Target, an ArnR1-like winged helix-turn-helix domain-containing protein from unclassified Nitrososphaerota: MSAAYGTNLMSSVMEGKTISRKVNFRCKHEILRDILGYVKEQPRIKTHIMHHCNLSYTMLSFYLQLCIGMGLLVWDLSNSGALRITESGHRLFQVLMMLKGGM

Starting binder, a nanobody numbered sequentially along its chain: QVQLVESGGGLVQAGGSLRLSCAASGRTSGIDGMGWFRQAPGKEREFVAVVYWPGGTTDYAHSVKGRFTISRDNAKNTVYLQMNSLKPEDTAVYYCAVNRILSAIEPKIYWGQGTQVTVSS

Here is the predicted structure of the unmutated complex.
């Protein structure tokens, strides 16, 4: 790789990586962070999570099963149909935010 | 099926205390939380308290905060509601409820038959 290629490659990778990865898909930890961040503010129903986090129904179902199974979210007994964050969910969110912020 | 057995209800003078218990039996897999609701005559059933298995998080209705304490016996799928400083307004049938996870789409809520709490002035 020449210096000119290396410079253009870095610029292209940075722009392409940002745009392509945002458009095509997110890493699992990015989706988890988005879900936990939204639900930590208040209990949320499924359709609001799906819209806010830009998830398909299939992806929503997968990540909710994951979050509930890991004990990060629970169904809110006092607010039927809503999910609420647990202490473990809060802790994981803080870790995921540190990874985003460049720890 | 999940079966819920409530106990500890009764008649108590205002300012007194009662302790309710609720034990879950039968198909208890997937229980994620247990709590209490109450229904006074002529009123809608209202939330009282909940404890969730993940993290042991608790929550209370505003009207009972500071007076009621919910706790859990991890080994027995049993929850307790310690009710202190009881008021006539606390008179109601108290129902145990559980969240049981059947799918990520919606939990199923199971109810006990209720136990009467009567607070006399």
């Amino acid at each position: 790789m020449s210096a000119a290629y290396g410079t253009n490659l870095m610029s292209s990778v940075m722009e392409g990586k940002t745009i392509s990865r945002k458009v095509n898909f997110r890493c699992k930890h990015e989706i988890l962070r988005d879900i936990l961040g939204y639900v930590k503010e208040q209990p949320r129903i499924k359709t609001h999570i799906m819209h806010h986090c830009n998830l398909s129904y299939t992806m929503l179902s997968f990540y909710l099963q994951l979050c509930i199974g890991m004990g990060l979210l629970v169904w809110d007994l006092s607010n039927s149909g809503a999910l609420r964050i647990t202490e473990s969910g809060h802790r994981l969110f803080q870790v995921l935010m540190m990874l985003k912020g460049g720890m | 099926q999940v079966q819920l057995v409530e106990s500890g209800g009764g008649l108590v003078q205002a300012g007194g205390s009662l302790r309710l218990s609720c034990a879950a039996s039968g198909r208890t897999s997937g229980i994620d939380g247990m709590g209490w609701f109450r229904q006074a005559p002529g009123k809608e059933r209202e939330f009282v308290a909940v404890v969730y298995w993940p993290g042991g998080t608790t929550d209370y209705a505003h009207s009972v905060k500071g007076r009621f304490t919910i706790s859990r016996d991890n080994a027995k799928n049993t929850v307790y509601l310690q009710m202190n400083s009881l008021k006539p307004e606390d008179t109601a049938v108290y129902y145990c409820a559980v969240n049981r996870i059947l799918s990520a789409i919606e939990p199923k809520i199971y109810w006990g038959q209720g136990t009467q709490v009567t607070v006399s002035s």

Every structure and every gain or loss described here was computed rather than measured.

## Variant 1

Ala104Arg + Pro107Asp made predicted binding much weaker. In the binder's CDR3, Pro107 had rested against target Trp75, while Ala104 had no steady partner. The variant could not be placed reliably on the target. Trading a nonpolar ring for a charge beside tryptophan was a plausible cost, although the bulky arginine may also have interfered.

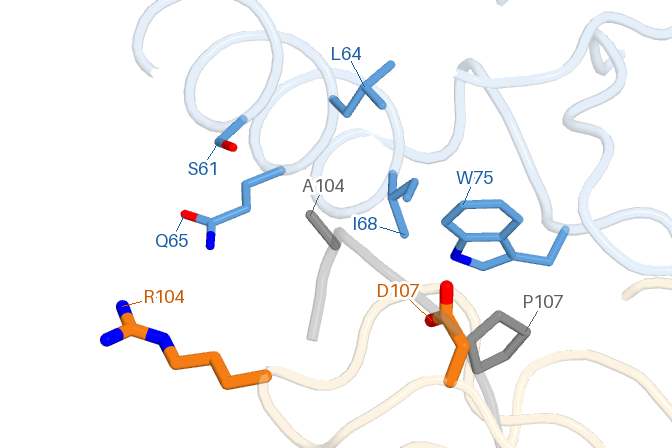
Ala104Arg + Pro107Asp laid onto the parent pose near target Gln65, Ile68 and Trp75, with old side chains gray, new ones orange and target residues blue. These views use one predicted model apiece and draw its polar contacts as dashes; the description keeps to bonds found in a majority of the models.

## Variant 2

With Tyr52Asn + Asp59Gly + Ile105Thr, predicted affinity fell sharply. In CDR2, Tyr52 had lain against target Val74 and Arg84 and hydrogen-bonded to Asp76 and the Leu77 backbone, while binder Asp59 formed a salt bridge with Arg84. Binder Ile105 had only grazed the target, so the CDR2 mutations were the likelier reason that no dependable complex emerged.

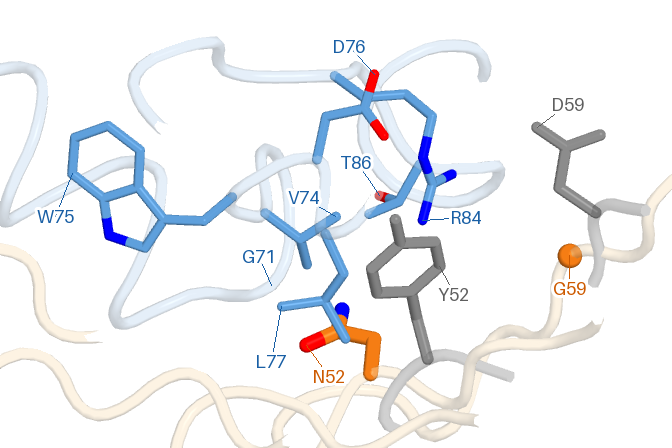
Tyr52Asn + Asp59Gly with target Val74, Asp76, Leu77 and Arg84.

## Variant 3

Tyr52Leu + Pro107Leu was predicted to be severely damaging, leaving the binding mode uncertain. Leucine kept both sites hydrophobic but lacked the tyrosine hydroxyl for bonding to target Asp76 and Leu77. Hydrophobicity alone may have been insufficient at position 52, though the change beside target Trp75 could also have mattered.

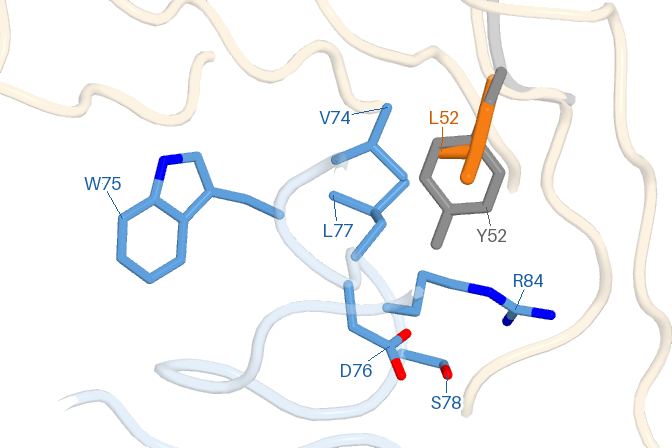
Tyr52Leu overlaid on the parent pose, with target Val74, Asp76, Leu77 and Arg84.

## Variant 4

The modelled interface deteriorated greatly with Tyr52Glu + Asp59Ala, and no clear arrangement was found. Alanine could not keep the salt bridge to target Arg84, and glutamate put a negative charge where tyrosine had bonded to target Asp76, possibly causing repulsion.

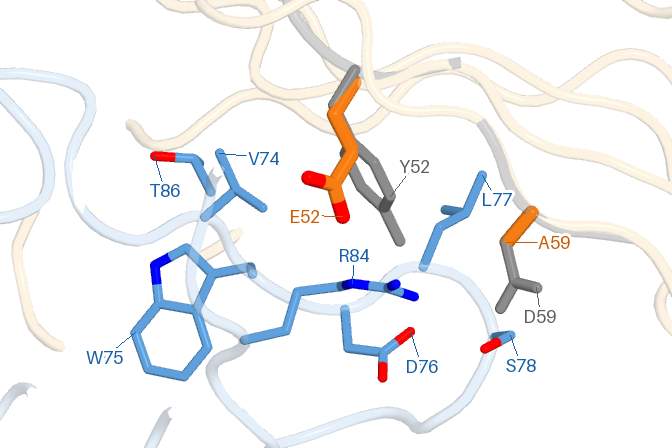
Tyr52Glu + Asp59Ala on the parent pose, beside target Asp76 and Arg84.

## Variant 5

Tyr52Asn + Asn99Val strongly decreased predicted affinity. Binder Asn99 had hydrogen-bonded to the backbone of target Trp75 and touched Leu77. A valine side chain could not make that bond, and asparagine was probably too short to replace Tyr52. Either loss might explain why the variant had no settled position.

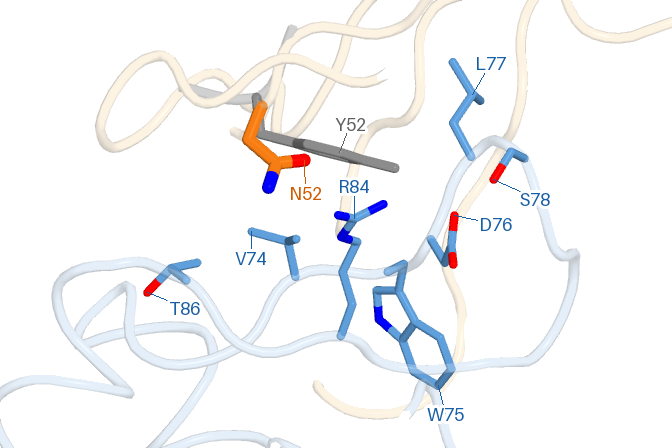
Tyr52Asn superimposed on the parent pose, near target Val74, Asp76 and Arg84.

## Variant 6

Asp59Tyr alone made predicted binding far weaker, with no trustworthy placement of the binder. The mutation removed the charge that had paired with target Arg84. This suggested that the salt bridge was important, although crowding by the larger ring was also possible.

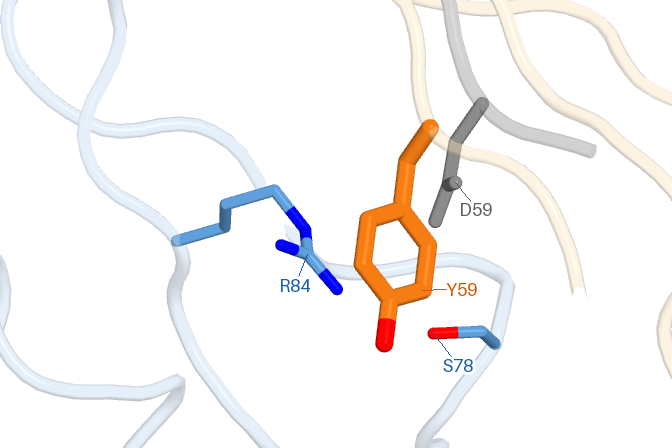
Asp59Tyr with target Ser78 and Arg84.

## Variant 7

Asp32Asn + Pro54Ile + Asn99Glu was predicted to be highly damaging. Binder Asp32 had only brushed target Ile68 and Val74, while Pro54 sat against target Gly71 and Val74. Glutamate at 99 replaced a neutral amide with a charge near the target Trp75 backbone, a possible penalty, but three mutations and an uncertain structure left the cause open.

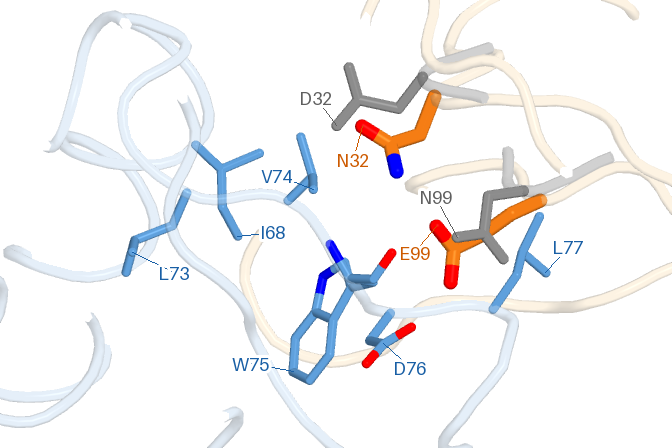
Asp32Asn + Asn99Glu with target Ile68, Val74, Trp75 and Leu77.

## Variant 8

Pro54Ser + Asn99Phe caused a steep drop in predicted affinity and gave no convincing complex. Serine offered less nonpolar surface to target Gly71 and Val74. Phenylalanine added bulk with no side-chain group to bond to the target Trp75 backbone, so both mutations may have contributed.

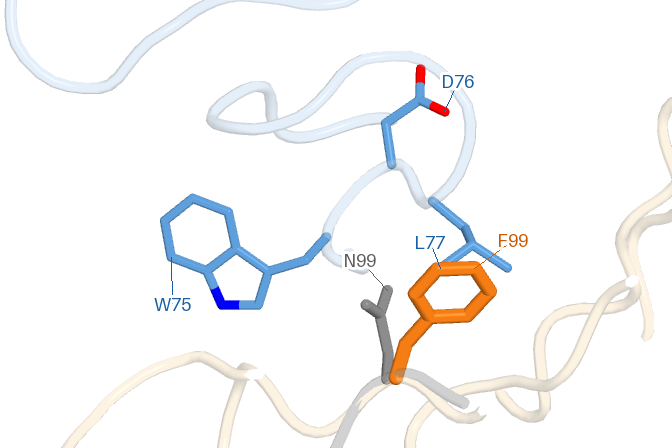
Asn99Phe laid onto the parent pose, by target Trp75, Asp76 and Leu77.

## Variant 9

With Gly35Leu, the modelled interface deteriorated badly. Binder Gly35 had been in marginal contact with target Leu77, and the variant could not be positioned with confidence. The likely explanation was a lack of room for a large side chain, even a hydrophobic one.

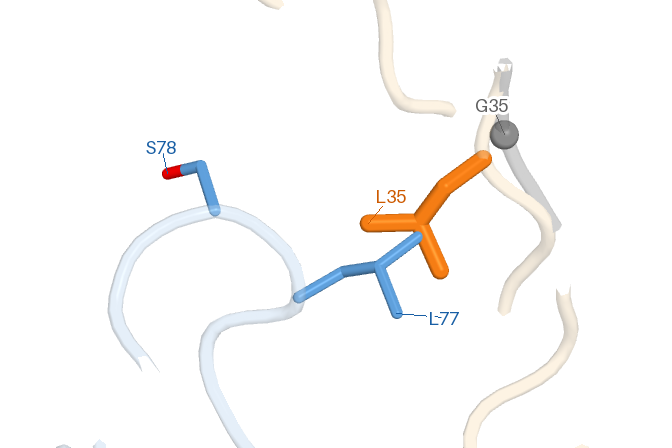
Gly35Leu overlaid on the parent pose, with target Leu77 and Ser78.

## Variant 10

Met34Lys + Ser103Asp weakened predicted binding, though less drastically, and left the binder's orientation unclear. Met34 had scarcely reached target Leu77, and binder Ser103 had no stable contact, so the contacts did not explain the result. Lysine may have disturbed the nanobody's core, where this methionine usually lies.

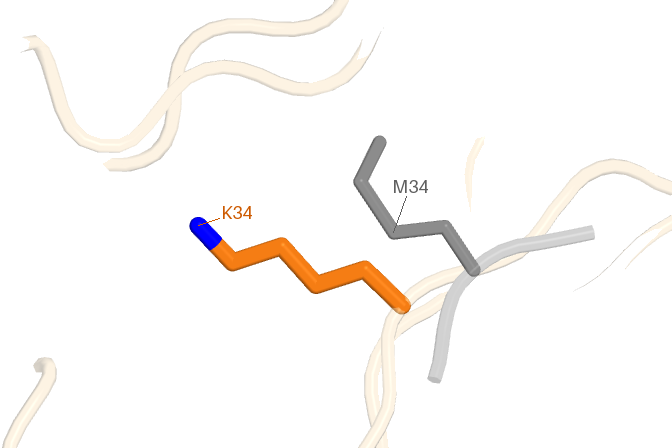
Met34Lys, with no target residue close enough to be drawn.

## Variant 11

Asn99Gln made predicted binding much stronger, and this variant replaced the starting design as the parent sequence. Glutamine kept the hydrogen bond to the target Trp75 backbone and packed against Trp75, whereas asparagine had packed against Leu77. The extra methylene probably allowed a better fit while preserving the amide.

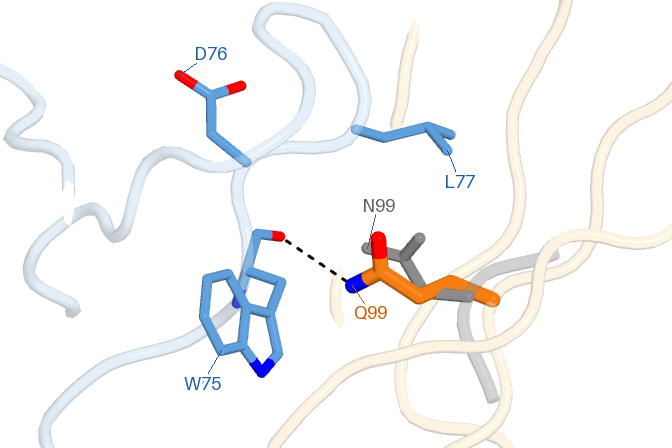
Asn99Gln with target Trp75, Asp76 and Leu77.

## Variant 12

Pro54Val + Ile101Leu increased predicted affinity, and both mutations entered the parent sequence. Val54 retained the contacts with target Gly71 and Val74 and also reached Thr86, while binder residue 101 was peripheral before and after. Elsewhere, binder Ala104 gained contact with target Ile68, and binder Ile105 with target Leu64. The benefit could have come from valine's branched side chain, a resettled CDR3, or both.

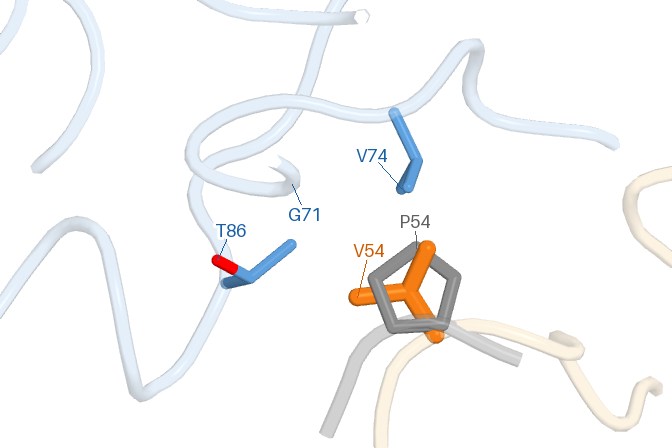
Pro54Val with target Gly71, Val74 and Thr86.

## Variant 13

Ala104Tyr + Pro107Phe + Ile109Phe was predicted to be very damaging. Yet Tyr104 kept alanine's contacts with target Gln65, Ile68 and Trp75 and added Gly69. Phe107 stayed on target Trp75 and added Gly81, and Phe109 still met target Leu77. These contacts did not account for the loss, though three large rings may have strained the fit.

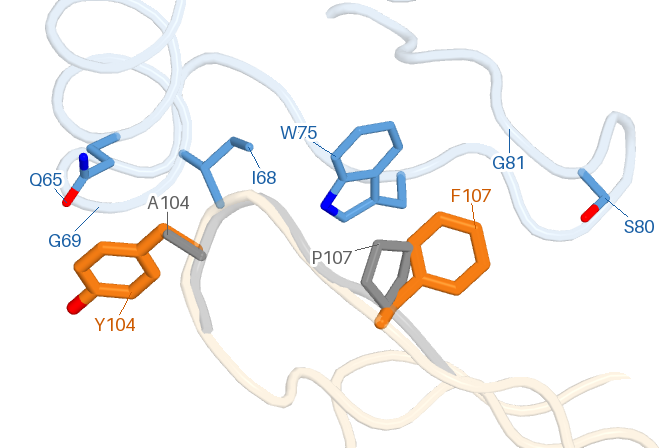
Ala104Tyr + Pro107Phe with target Gln65, Ile68, Gly69, Trp75 and Gly81.

## Variant 14

Tyr52Lys + Gln99Leu greatly reduced predicted affinity, and no reliable structure resulted. In the parent sequence, both binder residues had touched target Leu77 and hydrogen-bonded to the target backbone. Leucine lacked the amide, and lysine replaced a flat ring with a positive charge that target Arg84 may have repelled.

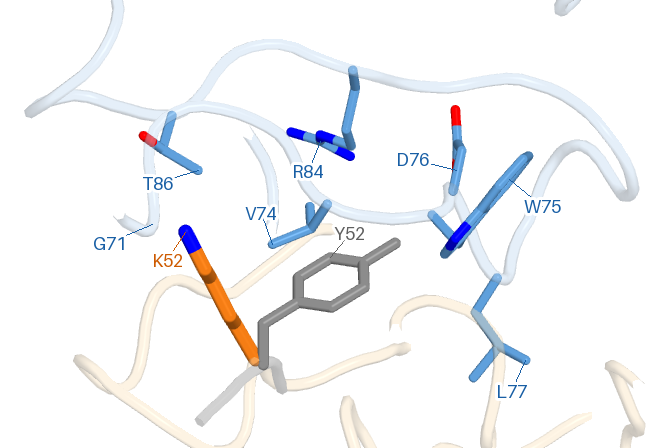
Tyr52Lys on the parent pose, near target Val74, Asp76, Leu77 and Arg84.

## Variant 15

With Gly35Lys + Asp59Asn, predicted binding was far weaker and the complex poorly defined. Asparagine kept aspartate's size but lost the charge that paired with target Arg84. Lysine also introduced a long side chain near target Leu77, so crowding and charge loss could not be separated.

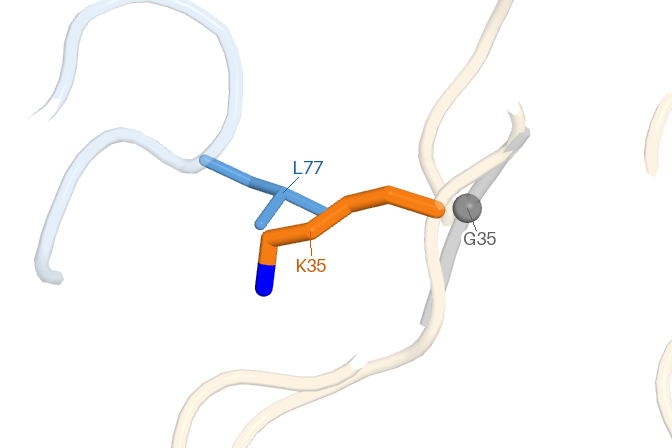
Gly35Lys superimposed on the parent pose, beside target Leu77.

## Variant 16

Gly35Met + Tyr52Trp + Gln99Tyr made the modelled interface deteriorate severely, with no credible binding mode. All three mutations enlarged binder residues around target Leu77, and two replaced groups that had made hydrogen bonds. Overfilling this region was a reasonable explanation.

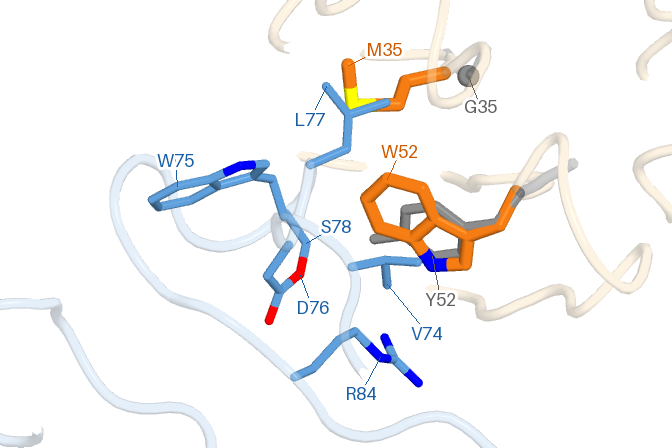
Gly35Met + Tyr52Trp laid onto the parent pose, with target Asp76, Leu77 and Arg84.

## Variant 17

Asp32Asn + Leu101Ile + Pro107Asn was predicted to be advantageous and was carried forward, restoring the original Ile101. Where Asp32 had only skimmed target Trp75, Asn32 packed against it and hydrogen-bonded to its backbone. Asn107 kept proline's contact with Trp75 and added a bond to the target Ser80 backbone.

Elsewhere, binder Ile105 gained a backbone hydrogen bond to target Lys46 and contact with Tyr57, and binder Ala104 exchanged target Ile68 for Ser61. Binder Gln99 lost its bond to the Trp75 backbone, and binder Tyr52 its packing against Leu77. The gains apparently outweighed the losses, but no single mutation could be credited. Asp32Asn had also appeared in variant 7, a reminder that a losing combination does not rule out each of its members.

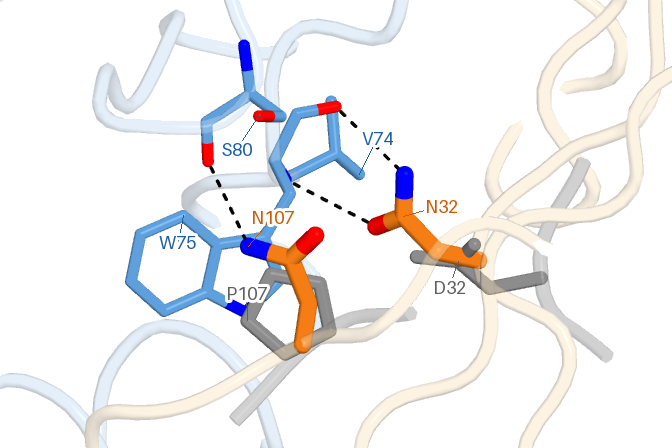
Asp32Asn + Pro107Asn with target Val74, Trp75 and Ser80.

## What the predictions favored

Variant 17 was the best design overall, with far stronger predicted binding than the start. It carried Asp32Asn + Pro54Val + Asn99Gln + Pro107Asn.

Final sequence: QVQLVESGGGLVQAGGSLRLSCAASGRTSGINGMGWFRQAPGKEREFVAVVYWVGGTTDYAHSVKGRFTISRDNAKNTVYLQMNSLKPEDTAVYYCAVQRILSAIENKIYWGQGTQVTVSS

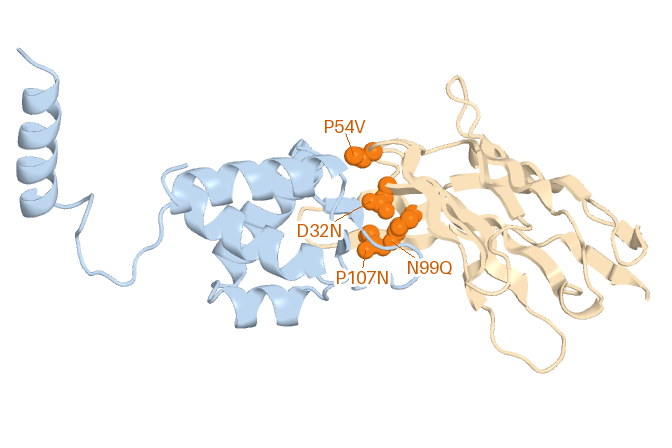
The final complex, with the target pale blue, the binder pale orange and side chains that differ from the start as orange spheres.

The predictions favored a binder that combined packing with backbone hydrogen bonds along the target's Val74 to Ser80 stretch. Hydrophobic Phe37, Val50 and Ile109 of the binder surrounded target Leu77, and binder Phe47 covered target Ser78. In CDR2, the preferred residues were Tyr52, with its ring and hydroxyl, and negatively charged Asp59 opposite target Arg84. Every variant that altered either lost much predicted affinity, although Tyr52 was never changed alone.

Around target Trp75, the models favored neutral amides: most clearly glutamine at binder position 99 and, in combination, asparagine at 32 and 107. Compact nonpolar residues completed the binder's interface, with Val54 against target Gly71 and Val74, and binder Ala104 and Ile105 along the target helix bearing Tyr57, Ser61 and Gln65.

The predictions argued against a large side chain at binder position 35 and against removing the charge at 59. With less certainty, since the evidence came from combined mutations, they also disfavored hydrophobic, aromatic or acidic residues at 99 and a set of aromatic rings at 104, 107 and 109.